Biochemist: How does a small protein grip a surface where lysines and arginines surround hydrophobic patches and an exposed strand edge? That is the problem posed by the ribonuclease P protein component from an Actinomycetota bacterium.

The target sequence is MAGLKKKDAWVKKDILFKAIYSEGSSVAGREIVLKYLFVGGEGRTKAGFSVAKRIGNAVVRNKIKRRLKNIIRAESHRIKKGYALVFICRTAVASRSFPETSAAVTGLLQRAGLLEDHK

The starting 64-residue minibinder is SEFEEAIEFFKNNPEELEYLKKQVKEIEKELGIEFEAFHDGEENIEDWILFLIIIFFMILKDEQ

In silico complex, binder last:
Amino acid sequence: MAGLKKKDAWVKKDILFKAIYSEGSSVAGREIVLKYLFVGGEGRTKAGFSVAKRIGNAVVRNKIKRRLKNIIRAESHRIKKGYALVFICRTAVASRSFPETSAAVTGLLQRAGLLEDHK
Amino acid sequence: SEFEEAIEFFKNNPEELEYLKKQVKEIEKELGIEFEAFHDGEENIEDWILFLIIIFFMILKDEQ
Repeated sequence: MAGLKKKDAWVKKDILFKAIYSEGSSVAGREIVLKYLFVGGEGRTKAGFSVAKRIGNAVVRNKIKRRLKNIIRAESHRIKKGYALVFICRTAVASRSFPETSAAVTGLLQRAGLLEDHK
Repeated sequence: SEFEEAIEFFKNNPEELEYLKKQVKEIEKELGIEFEAFHDGEENIEDWILFLIIIFFMILKDEQ
């Protein structure tokens, strides 16, 4: 039974790898790289972020995480549905103000074509 | 879609989901990174499965 489960997982892994590789896209800025992928579904676009430990100590990293959460929450209502987003932080993000970080995130979303027109 | 089928598979196979979580943690350790999924509201197992899958392939691929 366990061996059959692993075989099934490997088959799904190969299919997903090909789909992600062929459909994944990225846009990059000095502060953050945005990777995004259309995954379908009717729910809101899901997001996550990656912070390298070399960017700073725990206080600095937690500050960056808190800022990104606030920015993503504020943008979530106008982000196109059906996507998965990963924000990969670069070291320059540690030296940015909150407005600069917000502009960087919004700019990446705009360049990726992920922001909906509102009205 | 491929992703919807994968989500259902891991929802019905918690041992495989746990294995995927371990693989993601190994990647975080090897690369010296911290990944965090954004949650707005209730936690959703589908969100976690989806992000684990995406992290596993997209971040690992970029380190090449």

Structural biologist: Every structure and effect on binding here comes from computation, not experiment. In the starting model, the binder's strand pairs with the target's around Ala47 to Val51, while its first and third helices cover a hydrophobic patch around target Leu16 and Ile20.

Biochemist: Is the binder mutant Ile33→Pro/Ala37→Thr a downgrade from the start?

Structural biologist: Yes, a large predicted downgrade, with no reliable pose. Binder Ile33 originally rests on target Ala52, and Ala37 grazes target Ala47 and Gly48. Proline lacks a backbone NH and may distort the pairing strand, though the mutations are not separated. The starting design remains the current lead.

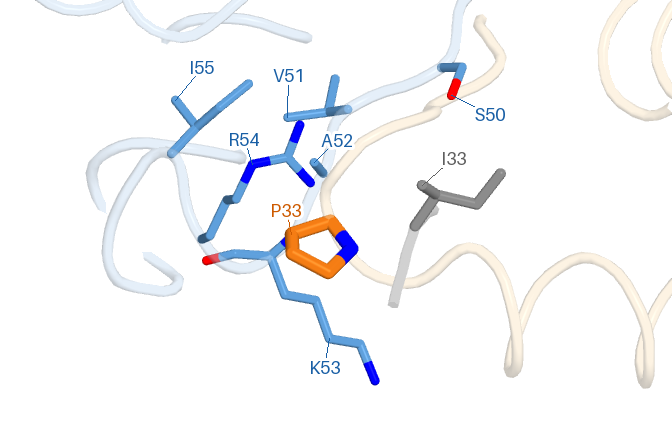
Ile33→Pro, laid onto the earlier pose near target Ser50 to Ile55, with the old side chain gray, the new one orange and target residues blue. Throughout, dashed lines are the polar contacts of just the one model drawn; the text follows the consensus of the predictions, so the two can differ.

Biochemist: Would Ser1→Glu/Gly32→Phe help or hurt the interaction?

Structural biologist: Hurt, by prediction. Binder Phe32 keeps glycine's backbone hydrogen bond to target Lys53 and packs against that residue, but binder Glu34 loses its own packing there. The new Glu1 also approaches target Glu23, a possible repulsion.

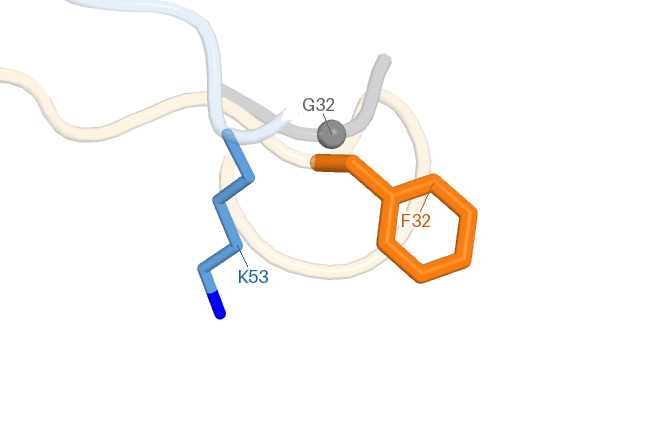
Gly32→Phe beside target Lys53.

Biochemist: Does Glu2→Lys/Glu36→Leu/Leu50→Ala/Phe51→Leu make a better or a worse binder?

Structural biologist: A worse one in the model, and the pose shifts. Binder Leu36 gives up glutamate's salt bridges to target Lys65 and Lys69 and its backbone bond to target Phe49. Binder Leu51 lets go of target Lys46, which Ala50 now touches, and Lys2 moves from target Ile15 to Ala19 and Ile20. Weaker anchoring of the strand is a plausible cause.

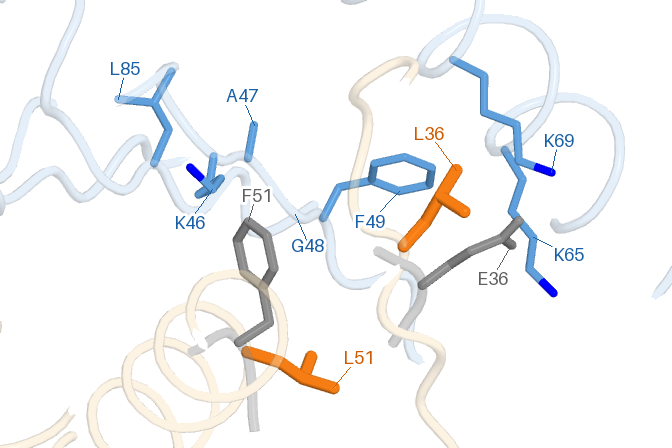
Glu36→Leu and Phe51→Leu with target Lys46, Phe49, Lys65 and Lys69.

Biochemist: Would you expect Glu5→Tyr/Phe9→Ala/Glu34→Asn/Asp47→Trp to loosen the hold?

Structural biologist: Yes, the predicted hold loosens greatly, leaving no dependable pose. The mutant removes acids that pair with target Lys12 (binder Glu5), Arg61 and Lys65 (binder Glu34), and Lys46 (binder Asp47), plus a ring lying on target Ala9 and Lys12. So much lost charge pairing is probably costly.

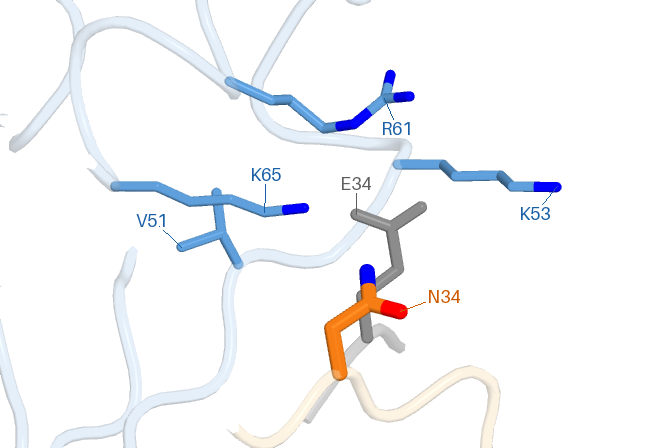
Glu34→Asn with target Val51, Lys53, Arg61 and Lys65.

Biochemist: Should Phe38→Met/Asp47→Glu/Ile59→Phe/Leu60→Arg count as a downgrade?

Structural biologist: No, a predicted upgrade, and it becomes the current lead. Binder Met38 keeps the backbone bond to target Ala47 and adds target Phe49 to its packing. Binder Phe59 lies on target Val86 and Ile88, where isoleucine only brushed Val86. Binder Glu47 touches target Lys46 without the former salt bridge, and Arg60 makes no lasting contact. Broader hydrophobic coverage may outweigh the lost charge pairing, but no single mutation can be credited.

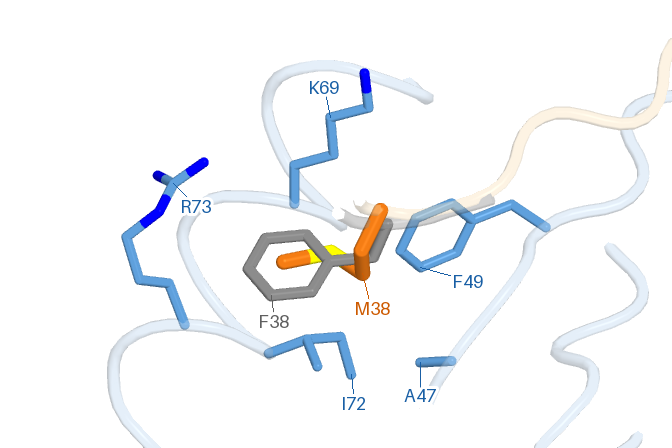
Phe38→Met among target Ala47, Phe49, Lys69, Ile72 and Arg73.

Biochemist: Does Phe3→Val/Glu5→Asp/Glu36→Arg/Glu47→Phe help or hurt?

Structural biologist: It is predicted to hurt badly, and no convincing pose emerges. In the current lead, binder Phe3 spans target Leu16, Ala19, Ile20, Leu37 and Val39, too far for valine to reach. Arginine at binder position 36 would also put positive charge where glutamate pairs with target Lys65 and Lys69. Both could contribute.

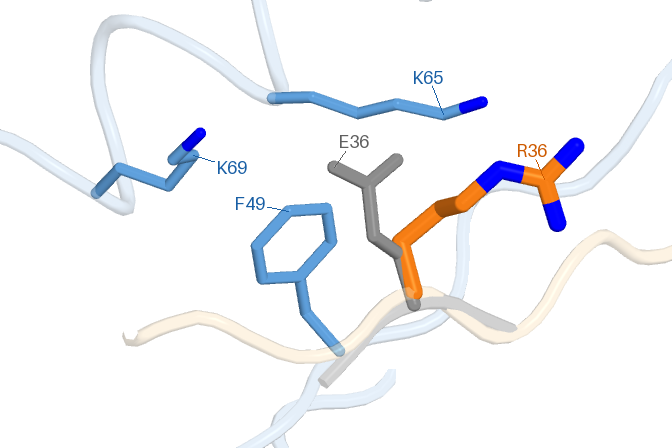
Glu36→Arg with target Phe49, Lys65 and Lys69.

Biochemist: Is the binder better or worse with Glu34→Arg alone?

Structural biologist: Far worse, as computed. The backbone bond to target Val51 survives, but the salt bridges to target Arg61 and Lys65 vanish, along with packing on Lys53. Nearby, binder Glu36 loses its bridge to target Lys69. This single mutation suggests that the basic cluster needs an acid opposite it.

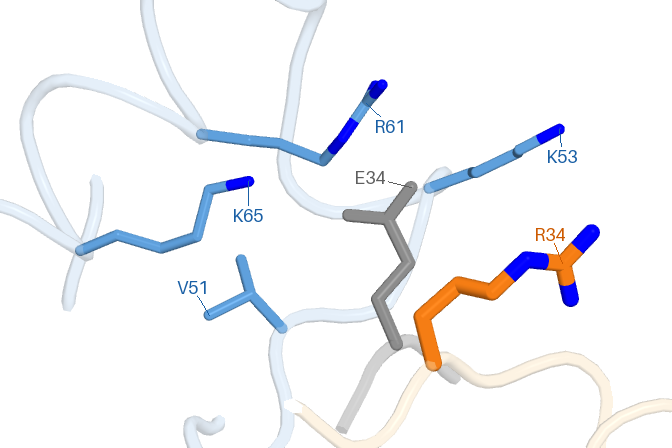
Glu34→Arg with target Val51, Lys53, Arg61 and Lys65.

Biochemist: Would Phe3→Val/Phe35→Met/Ile53→Phe/Phe57→Glu loosen the grip?

Structural biologist: Yes, the modelled grip loosens and the pose moves. Binder Val3 only skims the patch that phenylalanine covered, and Glu57 abandons target Lys13, Leu16, Phe17 and Ile20. Binder Met35 settles on target Ser50, while Phe53 makes only glancing contact. Uncovering that hydrophobic helix face is the likely cost.

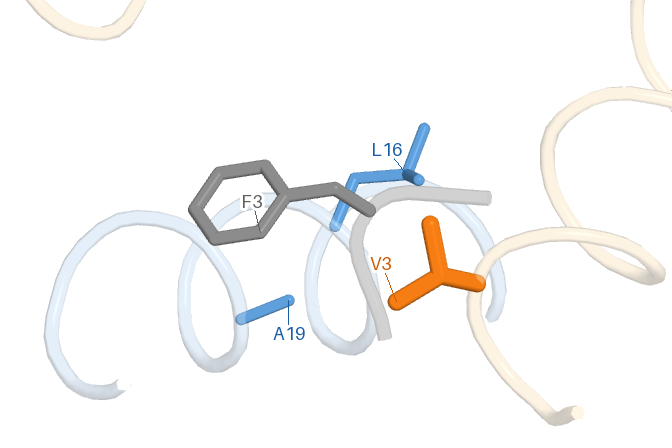
Phe3→Val near target Leu16 and Ala19, with the old binder laid onto the new pose.

Biochemist: Is Ala37→Arg a downgrade from the current lead?

Structural biologist: No, it is a computed upgrade, and we carry it forward. Like alanine, binder Arg37 only grazes the target around Ala47 and Gly48, so its own contacts do not explain the gain. Elsewhere, binder His39 meets target Arg44 and Met58 forms a backbone hydrogen bond to target Tyr21, so the effect may be indirect.

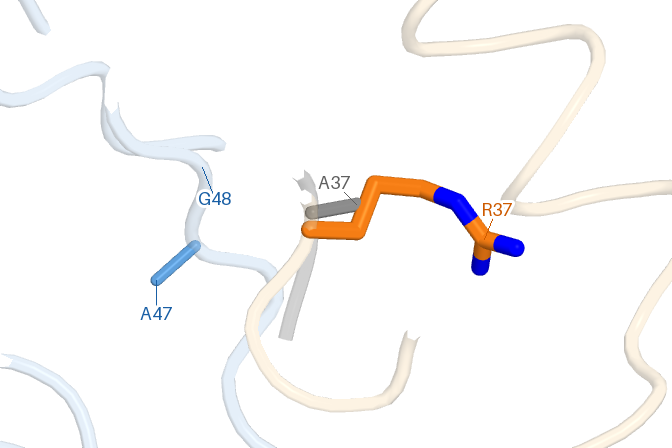
Ala37→Arg beside target Ala47 and Gly48.

Biochemist: Will Met38→Tyr/Phe51→Trp help or hurt?

Structural biologist: Help, the prediction says, making this the current lead. Binder Tyr38 keeps the backbone bond to target Ala47 and lies against Phe49, Lys69, Ile72 and Arg73. Binder Trp51 extends phenylalanine's reach from target Lys46 and Ala47 to Gly48 and Val86, and Asp40 gains a salt bridge to target Arg44. Glycine leaves room for a broad ring, so better filling is plausible, though the two mutations share the credit.

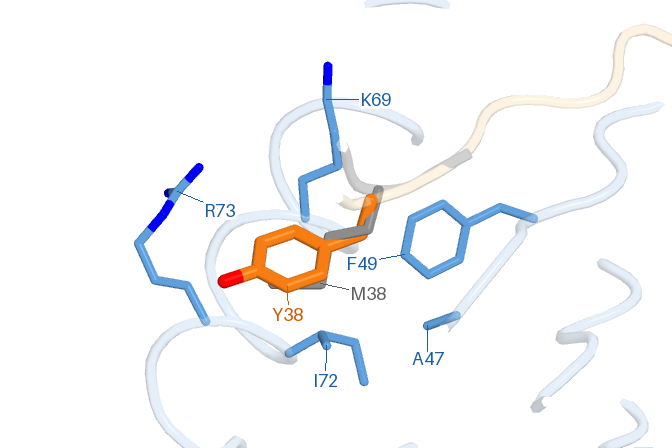
Met38→Tyr among target Ala47, Phe49, Lys69, Ile72 and Arg73.

Biochemist: Do we get a better or a worse binder from Ile33→Val/Glu34→Lys/Tyr38→Phe/Phe57→Leu?

Structural biologist: A worse one, by prediction. Binder Lys34 loses the bridges to target Arg61 and Lys65 and the backbone bond to Val51, again suggesting that an acid belongs here. Binder Leu57 keeps only target Ile20 from a patch reaching to Trp10, and Phe38 loses target Phe49 and Arg73. Binder Val33 adds target Ser50.

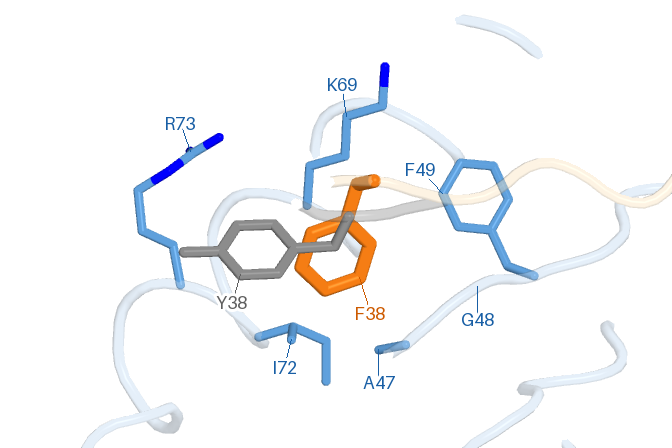
Tyr38→Phe with target Ala47, Phe49, Lys69, Ile72 and Arg73.

Biochemist: Should Phe10→Leu/Glu36→Asp/Met58→Leu/Phe59→Val loosen the hold?

Structural biologist: Yes, greatly, in the model. Binder Leu10 leaves target Trp10, and Val59 scarcely reaches target Val86, where phenylalanine also covered Ser50 and Ile88. Binder Asp36 keeps the bridge to target Lys69 but packs less widely, while Leu58 adds target Ile20. Shorter side chains seem to leave gaps.

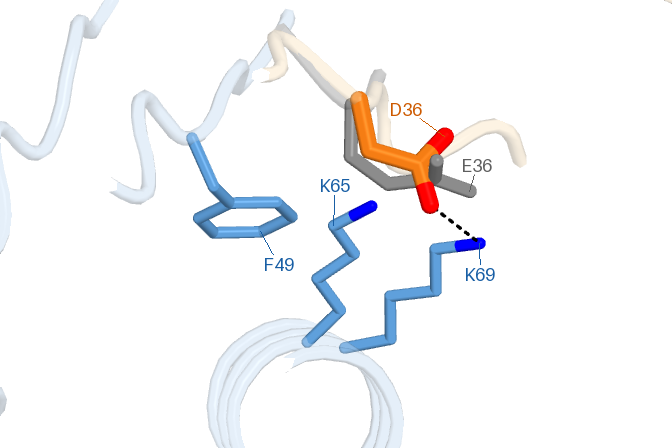
Glu36→Asp with target Phe49, Lys65 and Lys69.

Biochemist: Is Leu50→Glu/Met58→Leu a step down?

Structural biologist: Yes, a large predicted step down. Binder Glu50 trades packing on target Val39 and Lys46 for a salt bridge to Lys46, and Leu58 adds target Leu37. Meanwhile, binder Glu34 loses its backbone bond to target Val51 and its bridge to Arg61. The new charge pair apparently cannot repay those losses, whichever mutation causes them.

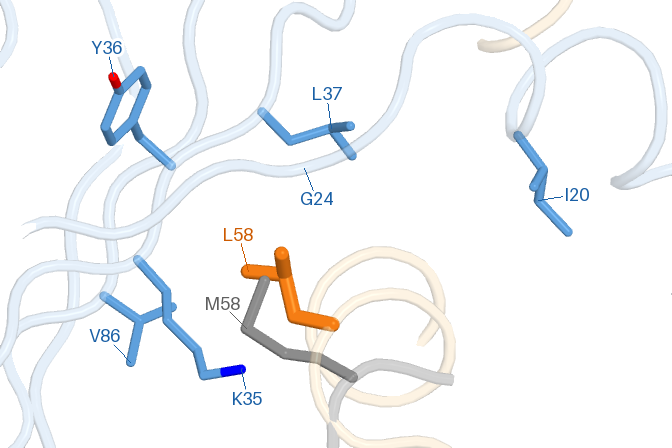
Mutation Met58→Leu near target Ile20, Lys35, Leu37 and Val86.

Biochemist: Would Ile33→Val by itself help or hurt?

Structural biologist: It is expected to hurt. Valine keeps target Ala52 and adds Ser50, but binder Phe35 loses its packing on target Gly48, Phe49 and Val86. Isoleucine's extra carbon may help seat this stretch of strand.

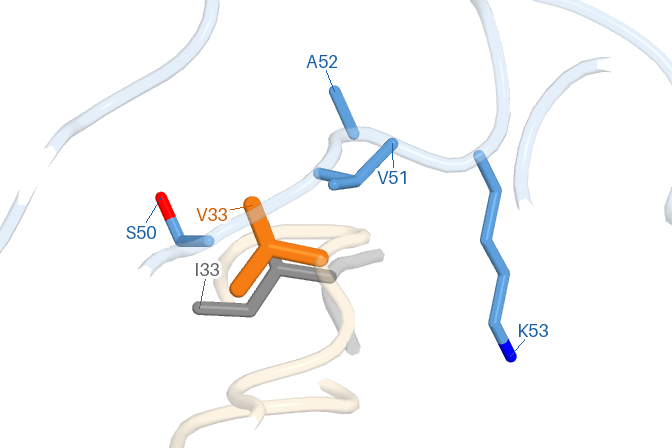
Ile33→Val beside target Ser50 to Lys53.

Biochemist: Does Glu2→Met give a better or a worse binder?

Structural biologist: A much worse one, as modelled. Binder Glu2 rests on target Ile15, whereas methionine moves to Leu16, and binder Phe35 again loses packing. Removing an acid facing a basic protein may matter, but the contacts do not explain so large a drop.

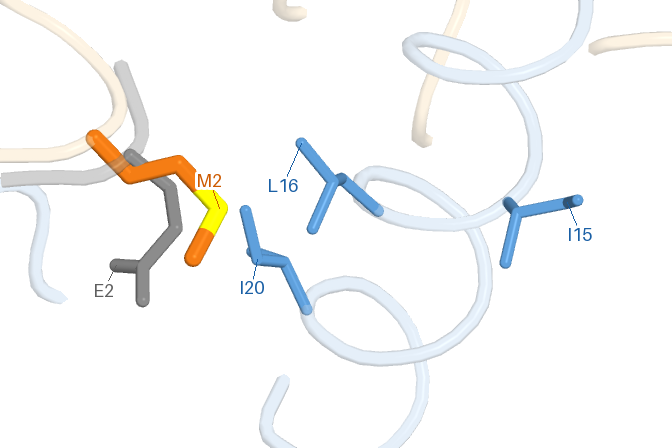
Glu2→Met near target Ile15, Leu16 and Ile20.

Biochemist: Would you expect Phe35→Ala/Glu36→Val/Ile53→Ser/Glu63→Met to loosen the grip?

Structural biologist: Yes, the predicted grip loosens sharply, with no trustworthy pose. In the current lead, binder Phe35 covers target Gly48 to Ser50 and Val86, and Glu36 pairs with target Lys69. Binder Ile53 and Glu63 touch little or nothing, so I suspect the two strand mutations most.

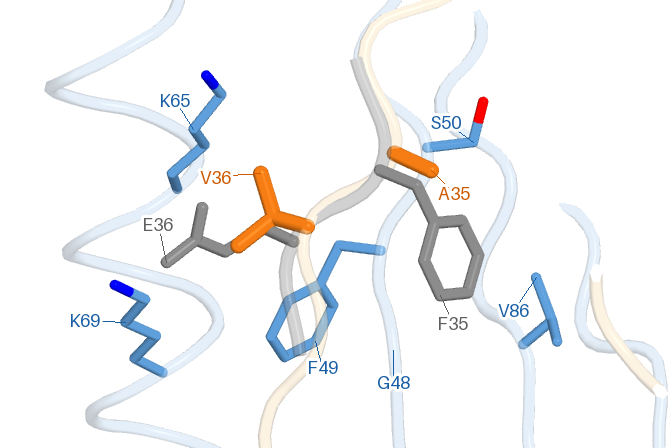
Glu36→Val and Phe35→Ala with target Gly48, Phe49, Ser50, Lys65, Lys69 and Val86.

Biochemist: Is Glu2→Met/Phe10→Leu a downgrade?

Structural biologist: Yes, a large computed one. Binder Met2 now sits on target Ala19 rather than Ile15, and both Leu10 and Tyr19 of the binder lose target Trp10. Glu2→Met alone already fares very poorly, so the cost of uncovering that tryptophan is unclear.

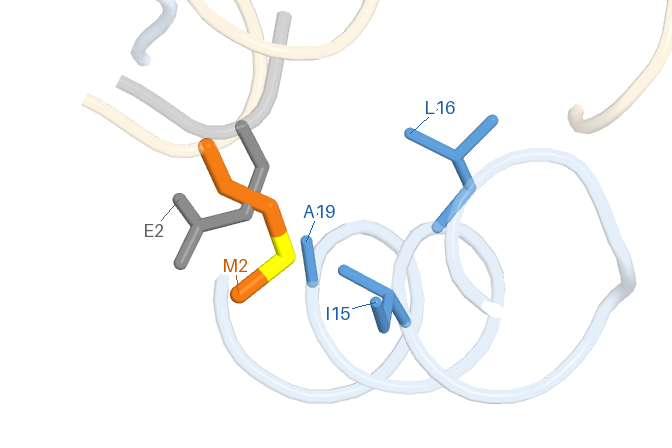
Glu2→Met near target Ile15, Leu16 and Ala19.

Biochemist: Does Glu4→Ser/Ile33→Thr/Glu34→Ser/Tyr38→Phe help or hurt?

Structural biologist: Hurt, according to the model. Binder Thr33 gains hydrogen bonds to target Ser50 and the Ala52 backbone, but Ser34 forfeits the bridges to target Arg61 and Lys65 and the backbone bond to Val51. Binder Phe38 loses target Phe49, and position 4 stays clear of the target. The new polar contacts seem a poor exchange for the acid.

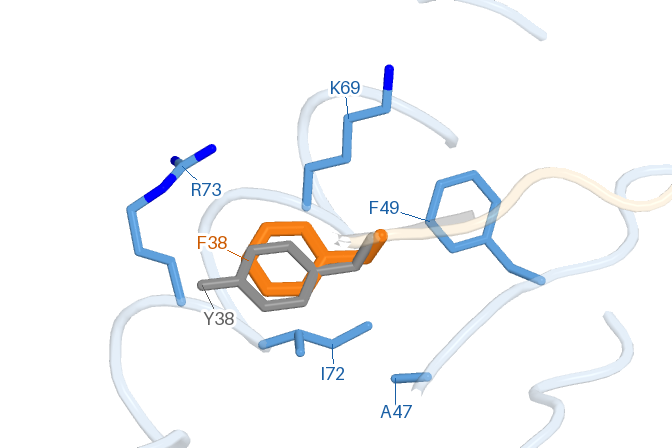
Tyr38→Phe among target Ala47, Phe49, Lys69, Ile72 and Arg73.

Biochemist: Is the binder better or worse with Ala6→Met/Phe57→Leu?

Structural biologist: Far worse by prediction, with a shifted pose. Binder Met6 touches target Leu16 just as alanine did, while Leu57 retains Ile20 but releases target Trp10, Lys13, Leu16 and Phe17. Lost ring coverage probably contributes, and the bulkier methionine may add crowding.

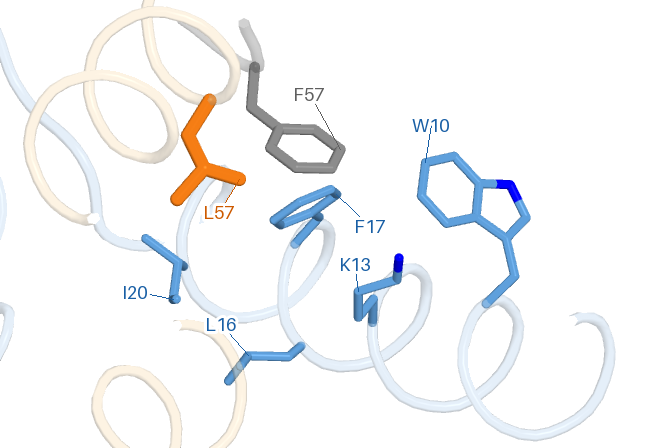
Phe57→Leu with target Trp10, Lys13, Leu16, Phe17 and Ile20.

Biochemist: Which design comes out best overall?

Structural biologist: The one carrying Ala37→Arg/Phe38→Tyr/Asp47→Glu/Phe51→Trp/Ile59→Phe/Leu60→Arg relative to the start. It is predicted to bind far better than the starting design, with a confidently modelled interface.

Its sequence is SEFEEAIEFFKNNPEELEYLKKQVKEIEKELGIEFERYHDGEENIEEWILWLIIIFFMFRKDEQ

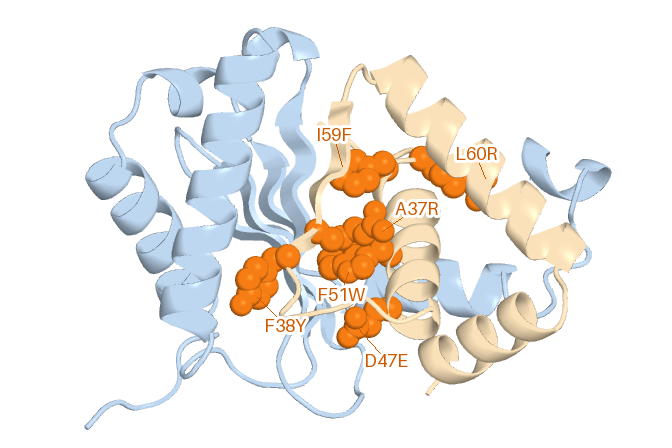
The whole final complex, with the target pale blue, the binder pale orange and side chains that differ from the start as orange spheres.

Biochemist: What does this target want from a binder?

Structural biologist: The predictions favor a strand whose backbone pairs with target Ala47, Phe49 and Val51, with binder Glu34 facing target Arg61 and Lys65, and Glu36 facing Lys69. Along that strand they favor isoleucine at 33, phenylalanine at 35, arginine at 37 and tyrosine at 38.

They also favor large rings on the binder's helices: Phe3 and Phe57 over the patch around target Leu16 and Ile20, Trp51 over target Gly48 and Val86, and Phe59 over target Val86 and Ile88. Most of those preferences rest on combined mutations, whereas Glu2, Ile33, Glu34 and Arg37 have support from single ones.

On this computed evidence, avoid neutralizing or reversing the strand's acids, putting proline in the strand, shrinking those rings or replacing binder Glu2 with methionine. Be wary, too, of buying a new salt bridge or hydrogen bond at the expense of existing packing and strand pairing.